# Shaping a nanobody against a DUF3836 protein

The nanobody covers a surface built mostly of β-strands, where aromatic and aliphatic side chains lie alongside a few charged ones. This surface belongs to a DUF3836 domain-containing protein from Bacteroidaceae.

Target sequence: MKATNLFKALAFSVLTLVSALNTEAKAQDNFITNDEVKNNLVVSRTIYKLDGNYLHNHIRYEFAYDEQNRLICKTANKWDGTSDKWEPYFQMTYRYEAGEIIMNYARWNESNHSYSKDMQQSVYALDEDNTPVVCQTVDKTVSMAEHK

Starting nanobody: EVQLLESGGGLVQPGGSLRLSCAASGRLSSDIYIGWFRQAPGKGREFVATIRWSDGSPYYGDSVKGRFTISRDNSKNTAYLQMNSLRAEDTAVYYCAAIRDDFLSVFYEDGYDYWGQGTQVTVSS

Computed backbone of the complex, before any changes:
Amino acid sequence: MKATNLFKALAFSVLTLVSALNTEAKAQDNFITNDEVKNNLVVSRTIYKLDGNYLHNHIRYEFAYDEQNRLICKTANKWDGTSDKWEPYFQMTYRYEAGEIIMNYARWNESNHSYSKDMQQSVYALDEDNTPVVCQTVDKTVSMAEHK
Amino acid sequence: EVQLLESGGGLVQPGGSLRLSCAASGRLSSDIYIGWFRQAPGKGREFVATIRWSDGSPYYGDSVKGRFTISRDNSKNTAYLQMNSLRAEDTAVYYCAAIRDDFLSVFYEDGYDYWGQGTQVTVSS
Repeated sequence: MKATNLFKALAFSVLTLVSALNTEAKAQDNFITNDEVKNNLVVSRTIYKLDGNYLHNHIRYEFAYDEQNRLICKTANKWDGTSDKWEPYFQMTYRYEAGEIIMNYARWNESNHSYSKDMQQSVYALDEDNTPVVCQTVDKTVSMAEHK
Repeated sequence: EVQLLESGGGLVQPGGSLRLSCAASGRLSSDIYIGWFRQAPGKGREFVATIRWSDGSPYYGDSVKGRFTISRDNSKNTAYLQMNSLRAEDTAVYYCAAIRDDFLSVFYEDGYDYWGQGTQVTVSS
């Protein structure tokens, strides 16, 4: 085996092997989604990770809507396989005002058993077709985080 | 059933370019967003870019706007992140992620339903 061919093979194999091993060593996640639908609205969504023929619980959402069928609350729970329990994860709430949608994001605070008052807020302007356009994210975490 | 398979990471010199790919398998809805987050050592995940699948509308984080371009190829169910003018601070694991039907959550990592395994991008001389 010539040294030049061995060197190229080793260098390429190491780079390819590291990439392949990182991919292969971390099994590619395969996600399965189950939606619960009422009146053409998704009211619950469960995300599973598939491992062989076994589904592992992962994340579950609950969705709430106003009387105009607009999303007003997305509550996320995360599976804790150690305790075999769904635990609160985060909550997004939505207000619809003239020309704007205001979304608040709050993580669950285990110490208080409540959603954090250190919220991140996003304000979305609506265009003339009532379609949200990107607005500034107002980082309430900075203004709220010092005192809760 | 959804899988996201990232590729295109590697080592690159400052000022160089890389293109990441995220191939999605399974059924994609027309309301999906596919994008990237990145995580540098010792830091949380940072929003990089996302693309609305239905019309190709791109959205960028402030730190990459003007340098990175996200695009998609509907026929291959693949999103691309073209990263130009790379800097040392762009070194991170880049994760492809997807979210259904929720533009109002696309800037928040916790809102994304589906995740790839990550691909390393290293910018160094």

All structures and binding effects here are computed, not measured, and may be mistaken. Numbering is sequential along each chain and follows no antibody scheme. Each step makes replacements in the reference, the best design so far, and residues are the binder's unless marked as the target's.

## Step 1

What does F103M+F107M+D113L do in CDR3?

Prediction: Binding is essentially unchanged. M103 keeps target Y124 and P132 and adds V133, while M107 reaches target C135 and T137. L113 gains packing on target F31 but gives up a salt bridge to target R45 and a hydrogen bond to target Y61. Gains and losses may cancel as the pose shifts.

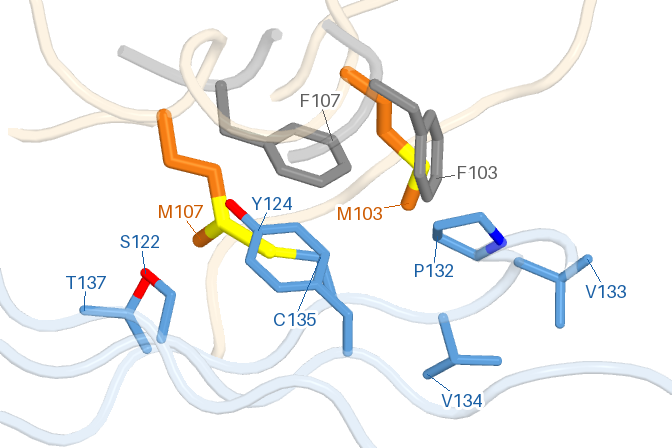
F103M and F107M near target Y124, P132 and C135, with old side chains gray, new ones orange and target residues blue. Here and below, any dashes link polar atoms that lie close in one sampled model; only those that persist from model to model count as bonds in the text.

## Step 2

How does R100W+G111D in CDR3 fare?

Prediction: Binding is greatly reduced, and the nanobody cannot be placed reliably. Tryptophan removes a like charge near target R45 but adds bulk. G111 lies just against target Y61, F90 and M92, where a charged side chain may not fit.

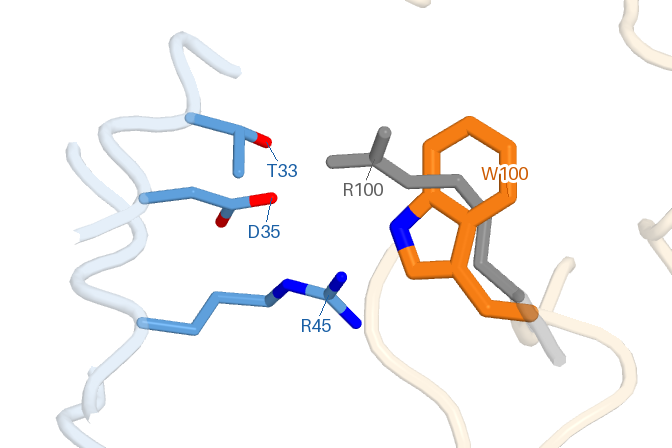
R100W, overlaid on the reference pose, near target T33, D35 and R45.

## Step 3

What follows from Y59G+Y112S?

Prediction: Binding is sharply reduced, with no dependable pose. Y59 in CDR2 has no stable target contact, and Y112 in CDR3 only grazes target Y61. The contacts explain little, though these rings may support the nanobody's own loops.

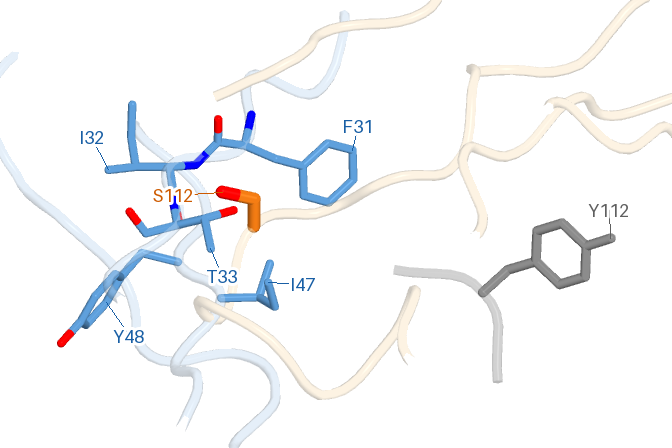
Y112S, overlaid on the reference pose, with target F31, I47 and Y48.

## Step 4

What happens with P58T+Y108I?

Prediction: Binding is improved, and this becomes the reference. In CDR3, I108 keeps the tyrosine's packing on target M92, M103 and Y105, while losing target Q120 and a hydrogen bond to target S122. A compact aliphatic group may suit this methionine-rich patch, although T58 in CDR2 could contribute without touching the target.

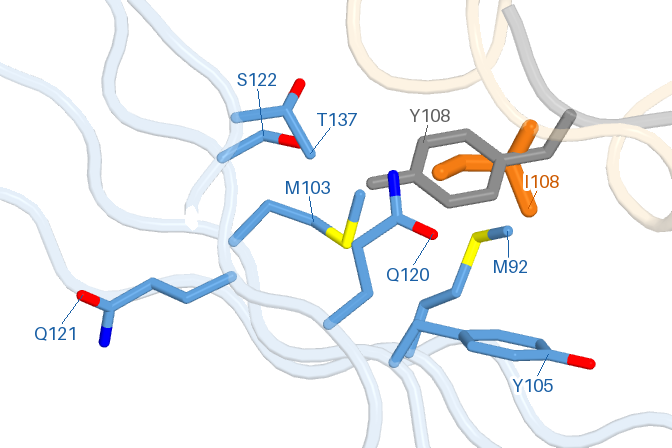
Y108I beside target M92, M103, Y105 and S122.

## Step 5

What is the effect of L28I+I99L+D113E?

Prediction: Binding is reduced. The pose shifts, and E113 forms a salt bridge to target R45 but loses the aspartate's packing and hydrogen bond with target Y61. Y114 also leaves target I47. These losses may outweigh the new charge pair; neither I28 nor L99 holds a target contact.

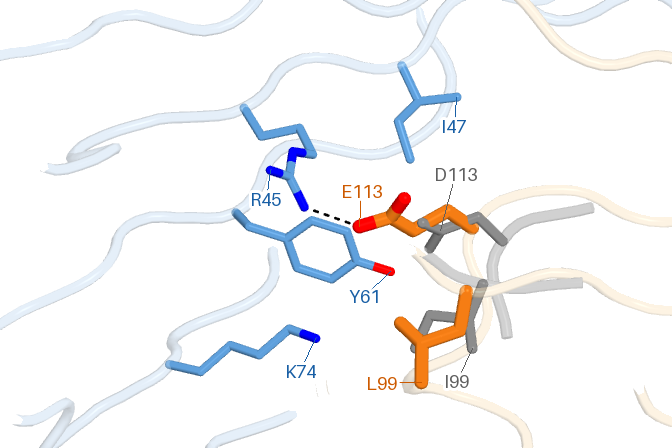
D113E and I99L with target R45, I47, Y61 and K74.

## Step 6

Does R100G+E109P in CDR3 alter binding?

Prediction: Binding stays about the same. Glycine removes both a salt bridge to target D35 and a like charge near target R45, effects that may offset each other. Position 109 has no lasting target contact before or after.

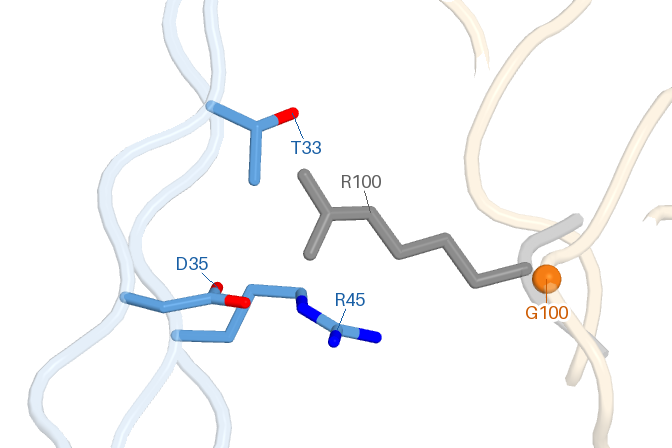
R100G near target T33, D35 and R45.

## Step 7

How does L28I+S57R+D113E compare with the reference?

Prediction: The result is reduced binding. R57 in CDR2 gains a salt bridge to target D127, and E113 gains one to target R45 while again losing the hydrogen bond to target Y61. Added charge pairs may not repay the cost of shedding water.

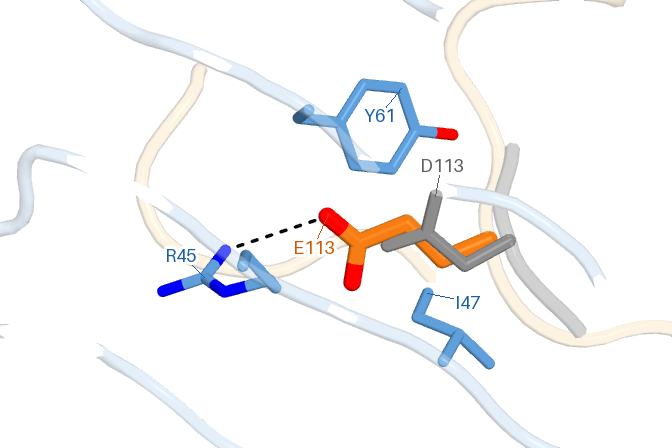
D113E beside target R45, I47 and Y61.

## Step 8

What comes of R27W+D102E+F107Y?

Prediction: Binding is strongly reduced. E102 keeps its charge yet loses the salt bridge to target K74, suggesting that length matters here. The pose shifts, and residue 107 moves from target Y124 to V134, with F103 also leaving that tyrosine. W27 in CDR1 makes no steady contact.

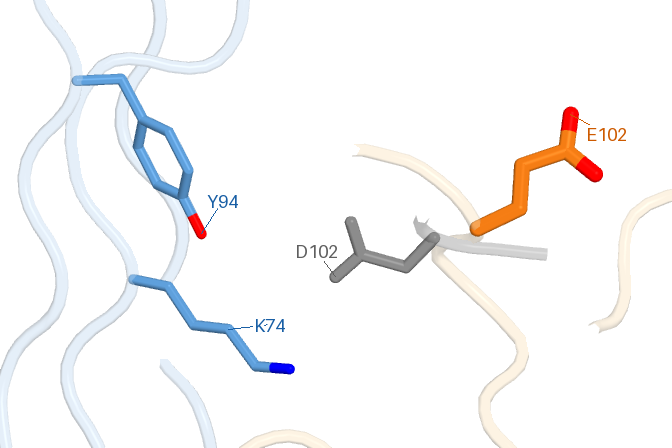
D102E near target K74 and Y94.

## Step 9

What does Y59R+D102Y+Y114D do?

Prediction: Binding is greatly reduced, and no reliable pose emerges. The replacements remove the acid paired with target K74 and the ring resting on target F31 and I47. Either loss could matter, as could the CDR2 change.

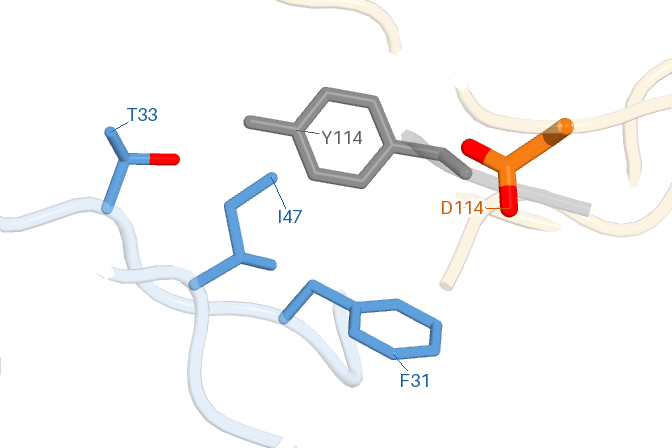
Y114D with target F31, T33 and I47.

## Step 10

How does L28I+R100G+D113E fare?

Prediction: Binding is improved, and all three replacements enter the reference. In a shifted pose, E113 keeps the aspartate's contacts with target I47 and Y61, hydrogen bond included, and adds packing on target I59 and a backbone hydrogen bond to target H58. Binder I32 and A98 settle against target F31, which loses its backbone bond with binder V2.

L28I+D113E also appears in steps 5 and 7, where R100 remains and E113 pairs with target R45. Removing the arginine may let the glutamate sit differently, so the benefit seems to lie in the combination.

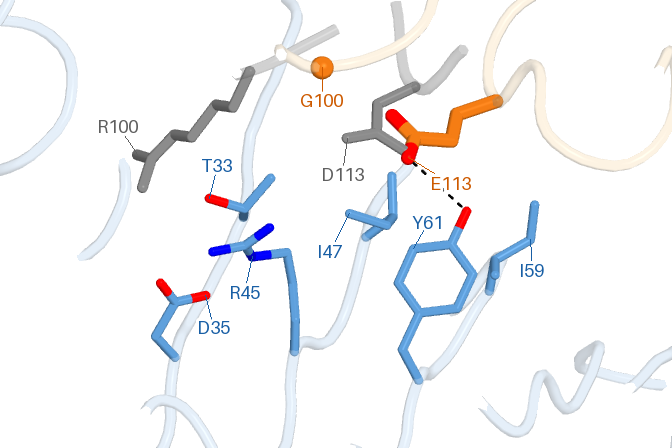
D113E and R100G with target D35, R45, I47, I59 and Y61.

## Step 11

What follows from G26D+D110E+Y114F?

Prediction: Binding is heavily reduced, leaving the pose uncertain. D110 hydrogen-bonds to target Y89 and Y105 and pairs with target R107, a network that a longer acid may disrupt. Removing the Y114 hydroxyl or adding an acid near target N30 could also contribute.

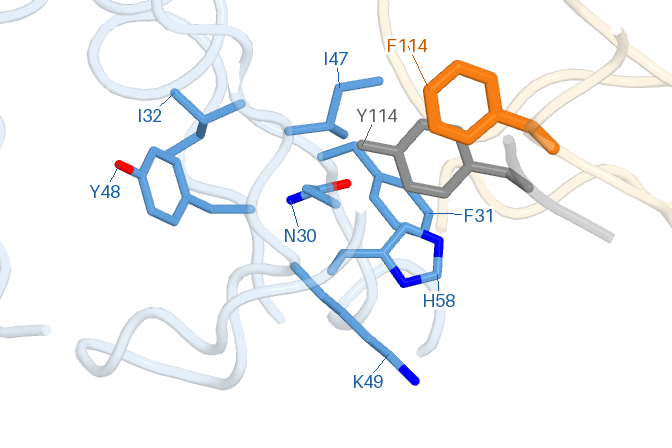
Y114F among target F31, I47, Y48 and H58.

## Step 12

What happens with D55S+I99L+E109P?

Prediction: Improved binding makes this the reference. None of these positions, in CDR2 and CDR3, touches the target steadily before or after, though Y114 gains packing on target H58. Proline may stiffen CDR3, but the contacts do not establish a cause.

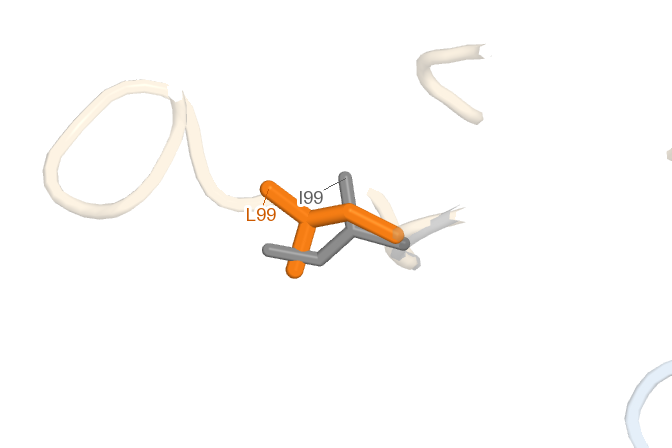
I99L, with no target residue close enough to draw.

## Step 13

What is the effect of D102S+D110R?

Prediction: Binding is greatly reduced, with no trustworthy placement. Both aspartates form salt bridges in the reference, to target K74 and R107 respectively. Serine removes one charge and arginine reverses the other, probably turning attraction into repulsion.

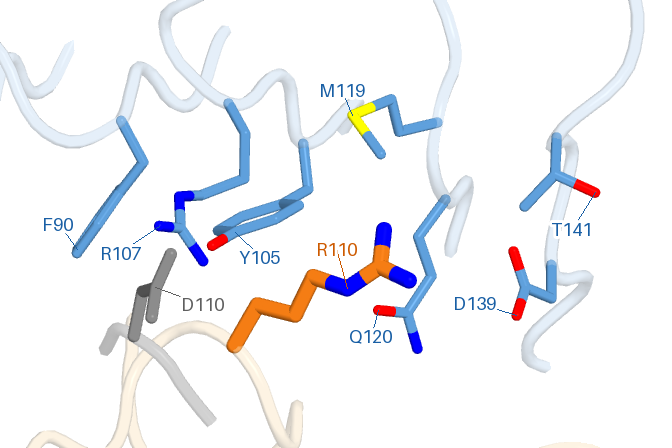
D110R near target F90, Y105 and R107.

## Step 14

Does I32Y+I108F+E113D alter binding?

Prediction: Binding is sharply reduced. As the pose shifts, Y32 in CDR1 loses target F31, and the shorter D113 no longer reaches target H58 or I59. F108 touches the same residues as isoleucine, so the lost contacts point more toward the other two replacements.

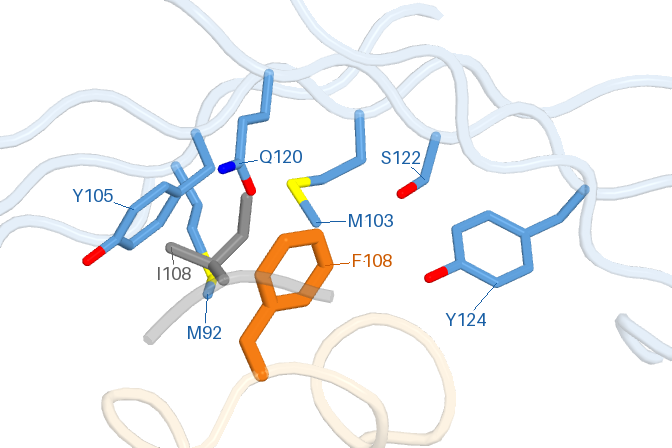
I108F beside target M92, M103, Y105 and Q120.

## Step 15

What comes of G26S+A98S+L104I?

Prediction: Binding is strongly reduced, and the pose is unresolved. L104 nestles among target Y94, I101, Y124 and P132, where isoleucine's branching near the backbone may fit poorly. Serine also brings polarity to position 98, against target F31, and replaces a flexible CDR1 glycine, so the cause is not isolated.

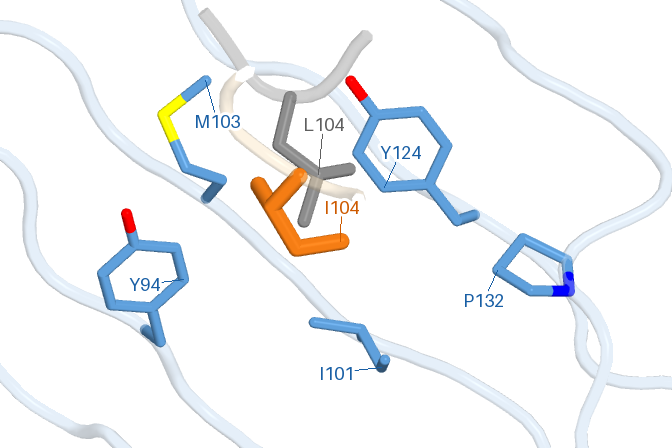
L104I among target Y94, I101, Y124 and P132.

## Step 16

How does D31N+S57R compare with the reference?

Prediction: Binding is effectively unchanged, so neither replacement is kept. N31 in CDR1 picks up packing on target F12, outside the main site, with no evident benefit. R57 finds no lasting partner.

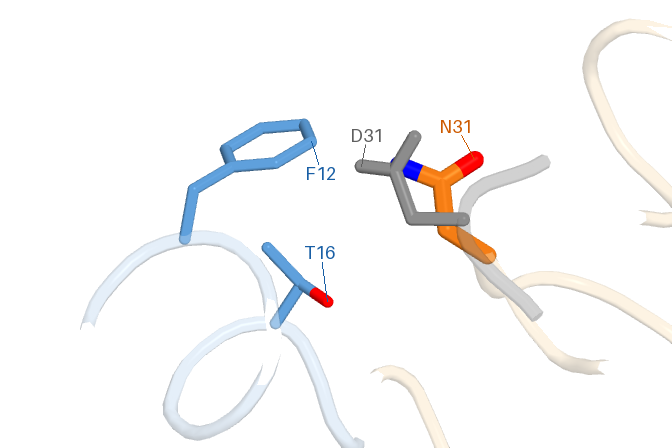
D31N near target F12 and T16.

## Step 17

What does F103G+G111R+Y114F do in CDR3?

Prediction: Binding is greatly reduced, without a credible pose. Glycine removes a ring that covers target Y124, P132 and V133, and R111 may crowd target Y61, F90 and M92. As in step 11, the part played by Y114F cannot be separated out.

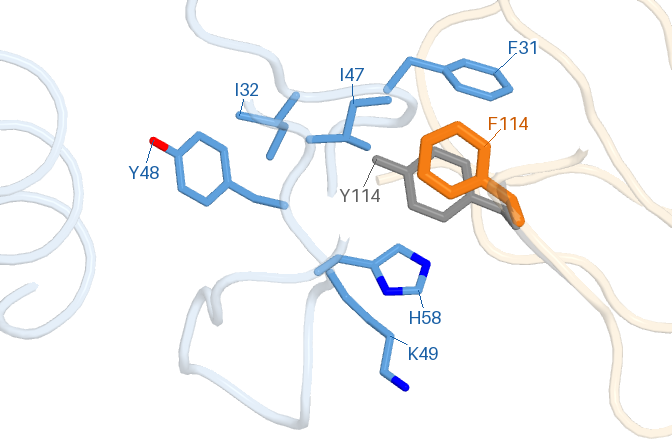
Y114F, overlaid on the reference pose, near target F31, I47, Y48 and H58.

## What does this target want from a binder?

The best design comes from step 12 and carries L28I+D55S+P58T+I99L+R100G+Y108I+E109P+D113E. Its predicted binding is greatly improved over the start.

Final nanobody: EVQLLESGGGLVQPGGSLRLSCAASGRISSDIYIGWFRQAPGKGREFVATIRWSSGSTYYGDSVKGRFTISRDNSKNTAYLQMNSLRAEDTAVYYCAALGDDFLSVFIPDGYEYWGQGTQVTVSS

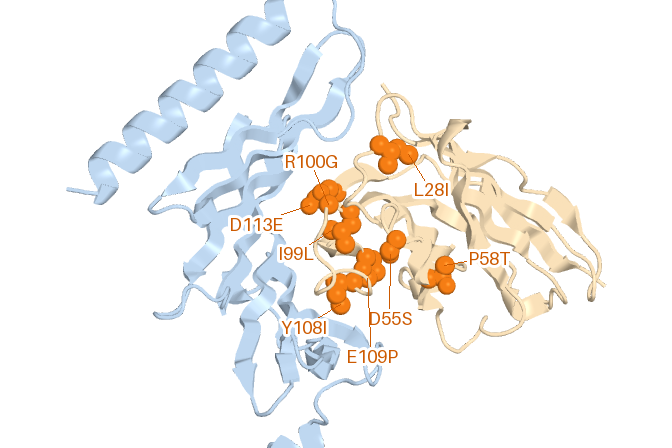
The final complex, with the target pale blue, the binder pale orange and side chains that differ from the start as orange spheres.

The predictions favor a CDR3 that lays hydrophobic side chains across the strands: F103, L104 and F107 around target Y124, and I108 on target M92, M103 and Y105. Binder I32, A98 and Y114 gather around target F31. Short acids at 102 and 110 meet target K74 and R107, while glutamate at 113 is favored alongside G100, where it reaches target H58, I59 and Y61.

They disfavor lengthening or removing those two aspartates, putting large or charged groups at G111, and disturbing F103, L104, Y114 or the Y59 and Y112 pair. Extra salt bridges do not assure better predicted binding. Because every step combines replacements, these preferences at single positions remain inferences.